Designing a nanobody against a four helix bundle protein

A tyrosine stands at the centre of this helical binding site, with acidic residues on one side and a patch of alanine and leucines on the other. The target is a four helix bundle protein from Sphingobacteriaceae, and the binder is a nanobody. Every structure and outcome here is a computed prediction, untested by experiment.

Target sequence: MSRLKADENPIVLKTFSFAVNAAKYCQVLQKSKDFPLANQLFKSSTSIGANVREAQNAESKADFIHKFKIAIKEVDETEYWLALCKELHNHSELPALNEQLIEIQKIINKIISTSKKA

Starting nanobody: EVQLQASGGGFVQPGGSLRLSCAASGAISGIKMAGWFRQAPGKEREFVSAINRRDSSRHYYADSVKGRFTISRDNSKNTVYLQMNSLRAEDTATYYCAWHKGGASPSGKIYWGQGTQVTVSS

Predicted structure:
Amino acid sequence: MSRLKADENPIVLKTFSFAVNAAKYCQVLQKSKDFPLANQLFKSSTSIGANVREAQNAESKADFIHKFKIAIKEVDETEYWLALCKELHNHSELPALNEQLIEIQKIINKIISTSKKA
Amino acid sequence: EVQLQASGGGFVQPGGSLRLSCAASGAISGIKMAGWFRQAPGKEREFVSAINRRDSSRHYYADSVKGRFTISRDNSKNTVYLQMNSLRAEDTATYYCAWHKGGASPSGKIYWGQGTQVTVSS
Repeated sequence: MSRLKADENPIVLKTFSFAVNAAKYCQVLQKSKDFPLANQLFKSSTSIGANVREAQNAESKADFIHKFKIAIKEVDETEYWLALCKELHNHSELPALNEQLIEIQKIINKIISTSKKA
Repeated sequence: EVQLQASGGGFVQPGGSLRLSCAASGAISGIKMAGWFRQAPGKEREFVSAINRRDSSRHYYADSVKGRFTISRDNSKNTVYLQMNSLRAEDTATYYCAWHKGGASPSGKIYWGQGTQVTVSS
């Protein structure tokens, strides 16, 4: 399994960028006094990148795939929190966050499927 | 389309228990998360609980219900449950189930049930 340095790996960079933007949006939720959604969104959105970074140091192909499968579960949860934010608040930040998340989802799914073929 | 049928509401005294159910039917492939919201008259709809359909160990609660409410699921029946114990007057609300179907479009789609009334009063 080929590993790139974190600052050169597209999925590591994209998940970090998403975590920063989601964290900024969580501040908007706090100003709207929706502390439960802010808390849940912050945790799930930052966990995606955390698991992707752990995968860069995986000890085996199975461990690598496992870390990305955890990351995709965090993507599922983050998608849910963002969908709820749209239904309850419909803030202008949401379309860009959702676009980033969908791109990340597609990349992680491809990484998992490609890794299983090897 | 996804159709949701919520049930199990009712009248109960403080300290009592109720169990809500929400069954989903229709085009349910791609559903990733399911949960419960509530809305009291004159207030905004608020999050209560959610569960990941791929991994039931991933479940979430609003702070106001932690320790009293338990979410669970039965994927073979496409149903989620909310066990509500130690009910208080402030839990009085219409409870809505919400199921999330992910997709290629931004945010996916949330399907809402019709709601079931929970009234906690002596």

Numbering runs sequentially along each chain and follows no antibody scheme. At the start, that tyrosine, target Tyr80, is surrounded by binder Met33 in CDR1, Ala50 in CDR2, and His100 and Ile110 in CDR3. Each trial makes substitutions in the best nanobody so far, the incumbent.

1. Arg54 in CDR2 forms a salt bridge with target Asp76, while His100 rests against target Glu79 and Tyr80. What do Arg54Ser and His100Arg do together? Result: The design ranks worse, and the incumbent stays. The variant cannot be placed reliably on the target, so no contacts show which substitution is responsible.

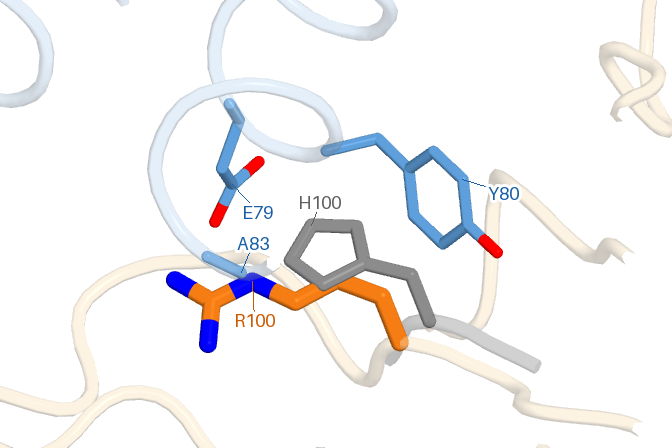
His100Arg is shown with the old side chain in gray, the new one in orange, and target Glu79, Tyr80 and Ala83 in blue. Here and below, any dashes link polar atoms that lie close in one sampled model; a bond that most other predictions lack is treated as absent in the text.

2. Ala104 in CDR3 only grazes target Ile102. How does the larger side chain of Ala104Leu fare? Result: Predicted affinity is about the same, and alanine stays. Leucine merely brushes target Glu79 and Ile102, probably burying too little surface to matter. Elsewhere, binder Phe47 gains contact with target Pro36.

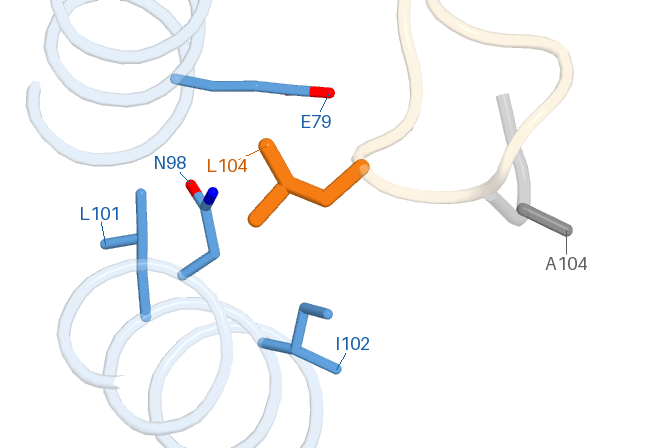
Ala104Leu appears with target Glu79, Asn98, Leu101 and Ile102, the old binder laid onto the new pose.

3. What if Arg54Tyr and His100Trp put large rings in place of the bridge to target Asp76 and the histidine against target Glu79 and Tyr80? Result: The design ranks about level with the incumbent, which remains. Tyr54 makes no lasting contact, while Trp100 lies against target Tyr80 and Leu84 and hydrogen bonds to the Tyr80 backbone. The binder shifts, its Lys32 losing salt bridges to target Asp76 and Glu79 as its Trp112 reaches target Leu88. New packing may offset the lost charge pairs.

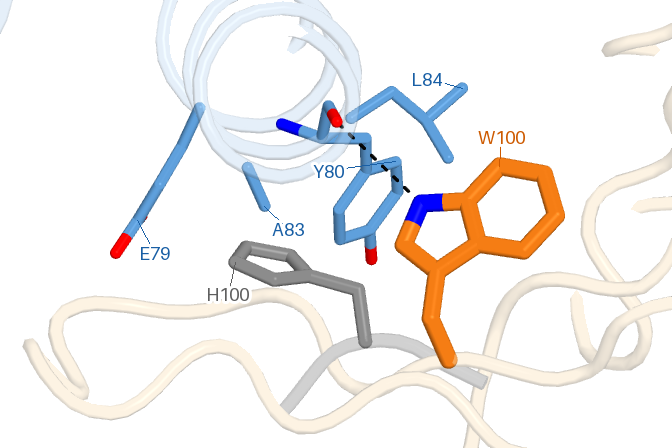
His100Trp is drawn beside target Glu79, Tyr80, Ala83 and Leu84.

4. His100Leu removes the ring beside target Glu79 and Tyr80, and Gly102Pro stiffens CDR3 where it skims Glu79. How does the interface respond? Result: Predicted affinity is essentially unchanged, and neither substitution is kept. Both new residues touch what the old ones did, and the backbones of binder Gly35 and Ala98 gain hydrogen bonds to target Tyr80. Leucine appears able to stand in for histidine's packing.

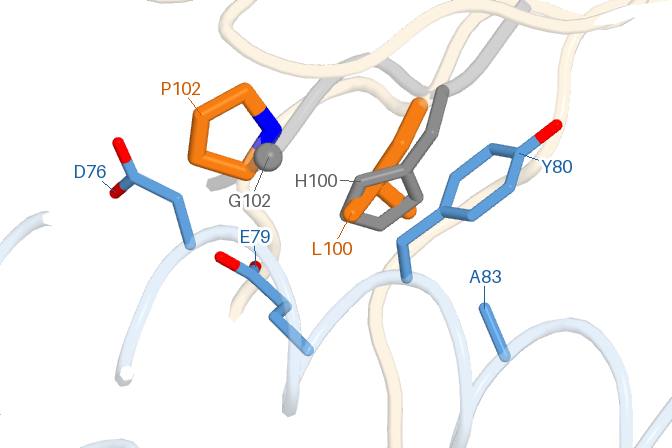
His100Leu and Gly102Pro are shown with target Asp76, Glu79, Tyr80 and Ala83.

5. In CDR3, Ala98 lightly touches target Tyr80, and Ser107 sits against target Ala83. What follows from Ala98Ser with Ser107Phe? Result: Predicted affinity increases greatly, and this design becomes the incumbent. Ser98 hydrogen bonds to target Tyr80, while Phe107 spreads across target Leu82, Ala83, Lys86, Leu94 and Asn98. The ring probably covers a largely nonpolar patch that serine leaves open, although the two contributions cannot be separated.

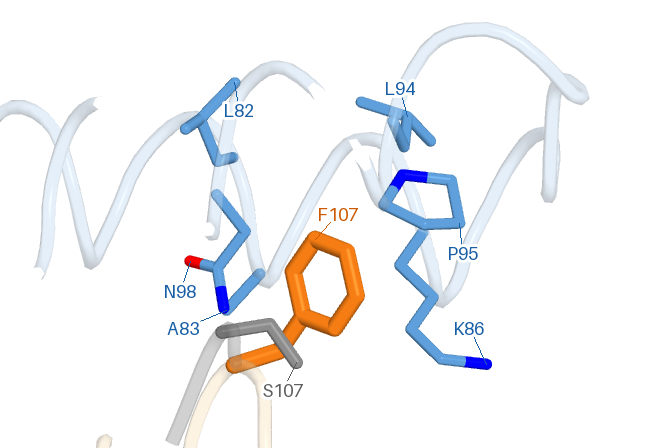
Ser107Phe appears among target Leu82, Ala83, Lys86, Leu94, Pro95 and Asn98.

6. What happens when Ser98Trp trades that hydrogen bond to target Tyr80 for a broad aromatic surface? Result: The design ranks far worse, so Ser98 stays. No dependable binding arrangement emerges. The likely reason is space, since alanine and serine fit beside the target tyrosine and tryptophan is much bulkier than either.

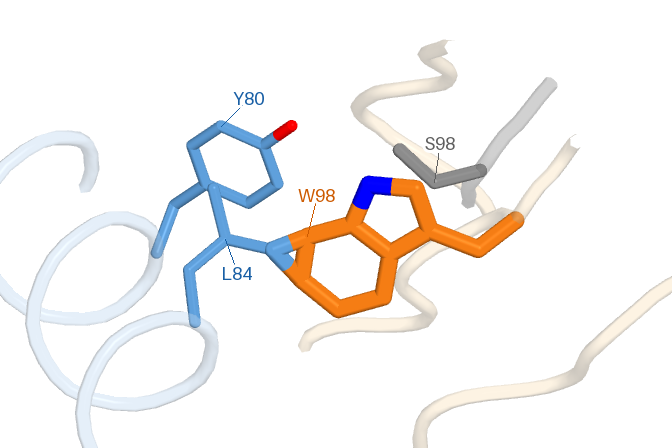
Ser98Trp is drawn with target Tyr80 and Leu84.

7. Ile110 in CDR3 now lies against target Ala83 and Leu84. Does moving a side chain branch, through Ile110Leu, make a difference? Result: The modelled interface improves, and Leu110 joins the incumbent. It keeps those contacts and also reaches target Tyr80 and Glu87. Because the two residues are alike in size and hydrophobicity, a closer fit to the helix is the likely explanation.

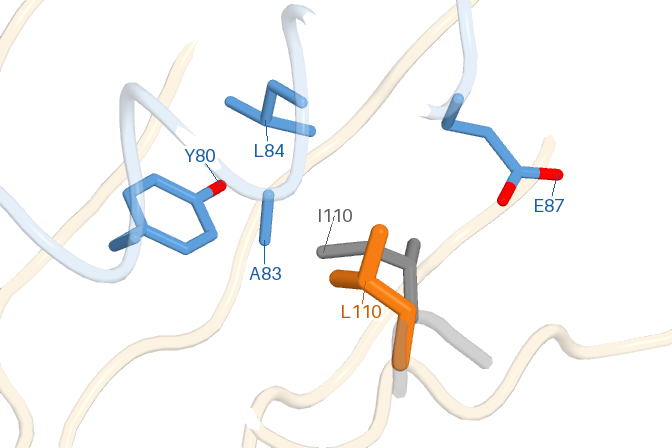
Ile110Leu is shown against target Tyr80, Ala83, Leu84 and Glu87.

8. Ala50 in CDR2 touches target Tyr80, and Phe107 covers the patch around target Leu82, Lys86 and Leu94. How do Ala50Tyr and Phe107Glu fare? Result: Predicted affinity is far lower, and the incumbent holds. Tyr50 hydrogen bonds to target Glu77 and meets target Tyr80 and Trp81, but binder Tyr60 loses its own hold on Glu77 and Trp81. Glu107 retains only target Lys86. Both the displaced Tyr60 contacts and the uncovered leucines may contribute.

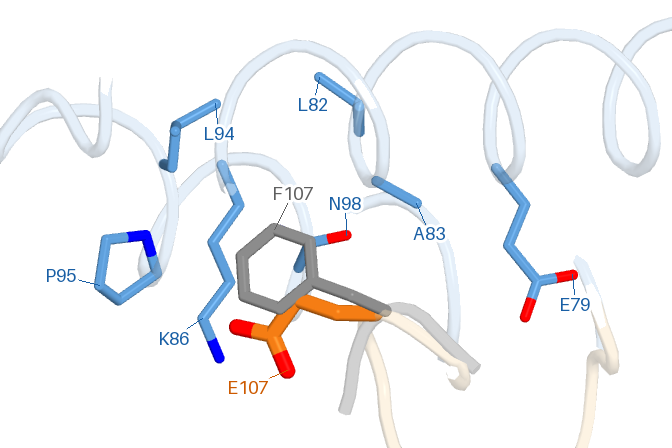
Phe107Glu appears with target residues including Leu82, Ala83, Lys86, Leu94 and Asn98.

9. Arg58 in CDR2 forms salt bridges with target Glu74 and Glu77, and the backbone of Gly103 in CDR3 hydrogen bonds to target Glu79. What do Arg58Tyr and Gly103Lys bring? Result: The modelled interface deteriorates sharply, and both are dropped. Tyr58 leans on target Lys73, and Lys103 scarcely reaches Glu79. Binder Asn52 loses its hydrogen bond to Glu77, though binder Lys32 gains a bridge to Glu79. Lost polar contacts or lost glycine flexibility could be the cause.

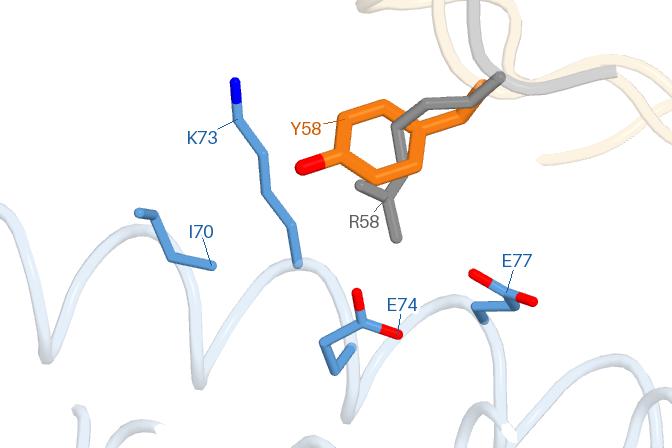
Arg58Tyr is drawn near target Ile70, Lys73, Glu74 and Glu77.

10. Lys32 in CDR1 pairs its charge with target Asp76, and Phe107 occupies the target's Leu82 and Leu94 patch. Where does Lys32Gly with Phe107Glu rank? Result: It ranks worse, leaving the incumbent in place. Neither new residue keeps steady contact, although binder Arg54 picks up the bridge to Asp76. Glutamate again seems poorly suited to the nonpolar patch, but losing the lysine may also count.

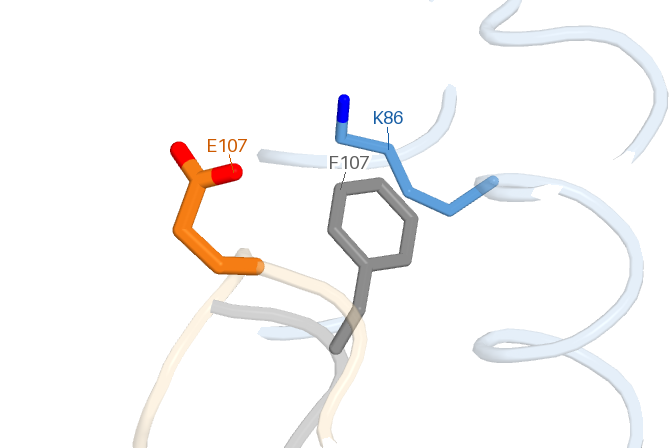
Phe107Glu is shown with target Lys86, the old binder overlaid on the new pose.

11. Arg58Glu reverses the charge that pairs with target Glu74 and Glu77, and His100Tyr changes the ring against target Glu79, Tyr80 and Ala83. What is the net effect? Result: Predicted affinity is higher, and both substitutions enter the incumbent. Tyr100 preserves the packing and adds a hydrogen bond to Glu79. Binder Lys32 moves its bridge from target Asp76 to Glu79, and framework Phe37 and Phe47 reach target Leu88 and Pro36, respectively. Glu58 sits near the like-charged Glu77, so it may be a cost that the gains outweigh.

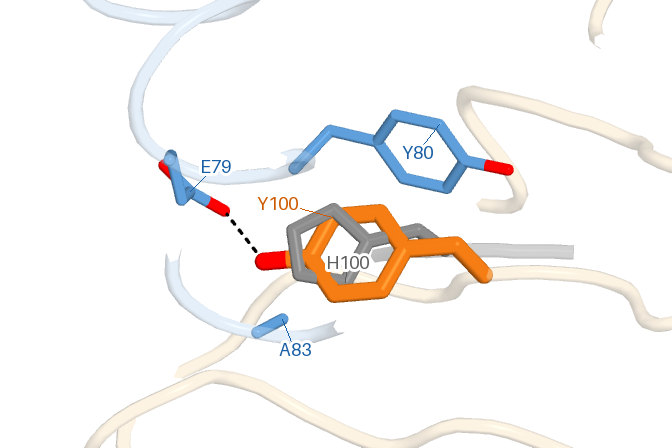
His100Tyr appears beside target Glu79, Tyr80 and Ala83.

12. Phe107 lies on the target's leucine patch, and Leu110 on target Ala83, Leu84 and Glu87. What comes of adding a hydroxyl and a charge with Phe107Tyr and Leu110Lys? Result: The variant ranks far worse and is set aside. Its position on the target is uncertain, so contacts offer no explanation. Burying polar groups against nonpolar surface is a plausible penalty at either position.

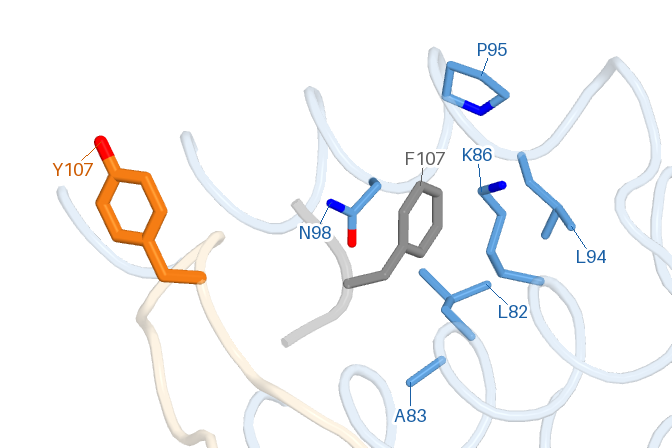
Phe107Tyr is laid onto the earlier pose, with target Leu82, Ala83, Lys86, Leu94, Pro95 and Asn98.

13. Tyr100 hydrogen bonds to target Glu79 and rests on target Tyr80 and Ala83. What if Tyr100Leu accompanies Phe107Tyr at the leucine patch? Result: Predicted affinity decreases steeply, and the incumbent stands. Again there is no trustworthy model of the complex. Leucine cannot make tyrosine's hydrogen bond, and Phe107Tyr, shared with the previous trial, is also suspect.

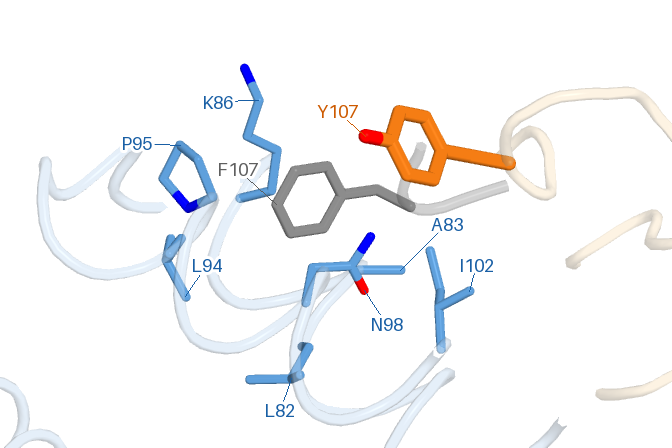
Phe107Tyr is overlaid on the earlier pose, near target residues including Leu82, Lys86, Leu94 and Ile102.

14. Met33 in CDR1 contacts target Tyr80, while Phe107 spans target Leu82, Ala83, Lys86, Leu94 and Asn98. How do the smaller side chains of Met33Val and Phe107Ala perform? Result: Predicted affinity is much lower, and neither is adopted. Val33 still meets Tyr80, whereas Ala107 has no stable contact. This points to the missing phenyl ring, without clearing the valine.

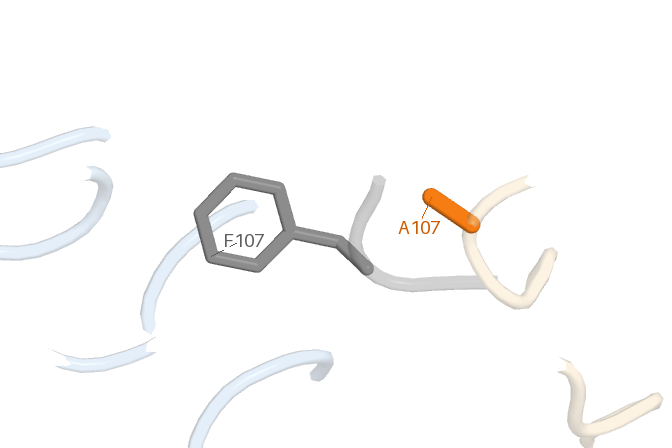
Phe107Ala is shown with the old binder laid onto the new pose.

15. Gly35 in CDR1 just brushes target Tyr80, which Tyr100 also touches, along with target Glu79 and Ala83. What do Gly35Trp and Tyr100Gln do here? Result: The design ranks far worse than the incumbent, which is retained. With no reliable placement, the reasons are tentative: tryptophan may crowd Tyr80, and glutamine may cover the helix less well.

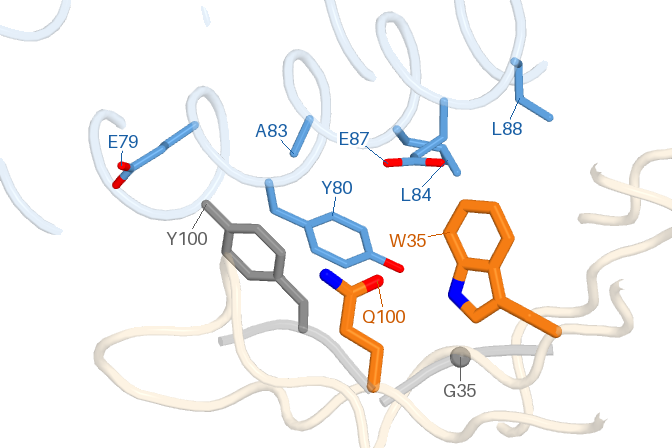
Tyr100Gln and Gly35Trp appear with target Glu79, Tyr80, Ala83, Leu84, Glu87 and Leu88.

16. Gly35Ala adds a methyl group beside target Tyr80, and Tyr100Phe takes the hydroxyl from the residue that hydrogen bonds to target Glu79. How does this pair compare? Result: The modelled interface deteriorates greatly, and both are discarded. Ala35 still only grazes Tyr80, and Phe100 keeps the packing without the hydrogen bond. That bond may matter, or position 35 may need glycine, but the contacts do not fully explain so large a drop.

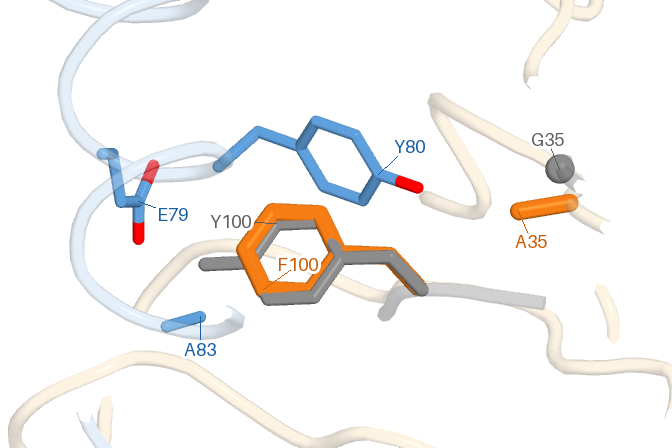
Tyr100Phe and Gly35Ala are drawn with target Glu79, Tyr80 and Ala83.

17. Ala104 has no consistent target contact in the present incumbent. What does Ala104Leu do in this altered CDR3? Result: Predicted affinity stays about level, and alanine is kept. Leu104 now lies against target Glu79, Leu101, Ile102 and Gln105, and its backbone hydrogen bonds to target Asn98. Binder Phe107 and Leu110 both lose contact with target Ala83, however, so the loop may simply exchange one grip for another.

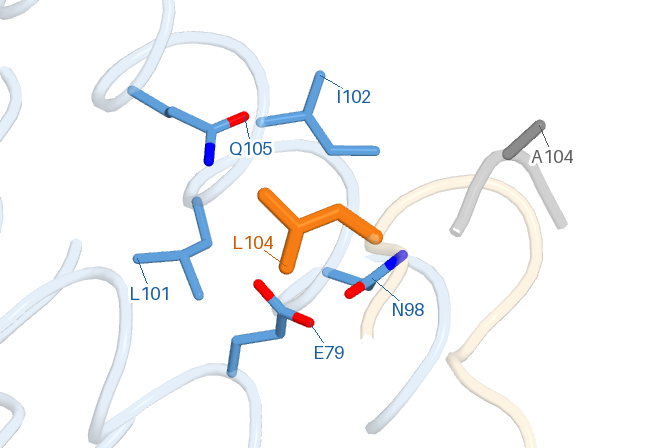
Ala104Leu appears with target Glu79, Asn98, Leu101, Ile102 and Gln105, the old binder laid onto the new pose.

The best design overall is the incumbent from trial 11, carrying Arg58Glu, Ala98Ser, His100Tyr, Ser107Phe and Ile110Leu. It ranks far better than the start, and its interface is predicted with confidence.

Final nanobody: EVQLQASGGGFVQPGGSLRLSCAASGAISGIKMAGWFRQAPGKEREFVSAINRRDSSEHYYADSVKGRFTISRDNSKNTVYLQMNSLRAEDTATYYCSWYKGGASPFGKLYWGQGTQVTVSS

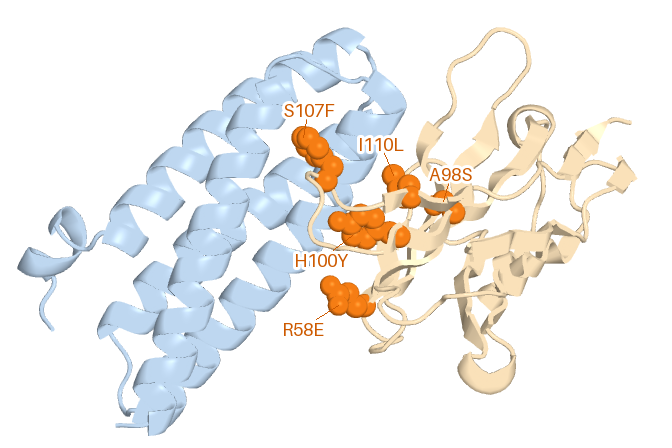
The final complex shows the target in pale blue and the binder in pale orange, with side chains that differ from the start as orange spheres.

What does this target want from a binder? The predictions favor a CDR3 that covers its nonpolar surface, with phenylalanine at 107 on the target's Leu82 and Leu94 patch and leucine at 110 against target Ala83 and Leu84. They also favor designs with tyrosine at 100, which both packs against the helix and hydrogen bonds to target Glu79, and with small residues near target Tyr80, namely Gly35, Ala50 and Ser98. Of the retained substitutions, only Ile110Leu shows its benefit alone, so the other preferences are inferred from paired changes.

The binder's framework aromatics complete the modelled interface: Phe37 meets target Leu84 and Leu88, Phe47 and Tyr60 meet target Trp81, and Trp112 hydrogen bonds to target Glu87. Salt bridges from binder positions 54 and 58 appear dispensable, and a larger residue at 104 brings no net predicted gain. The predictions argue against tryptophan at 98 and, less directly, against added bulk at 35 or 50, a small or polar replacement at 107, and lysine at 110.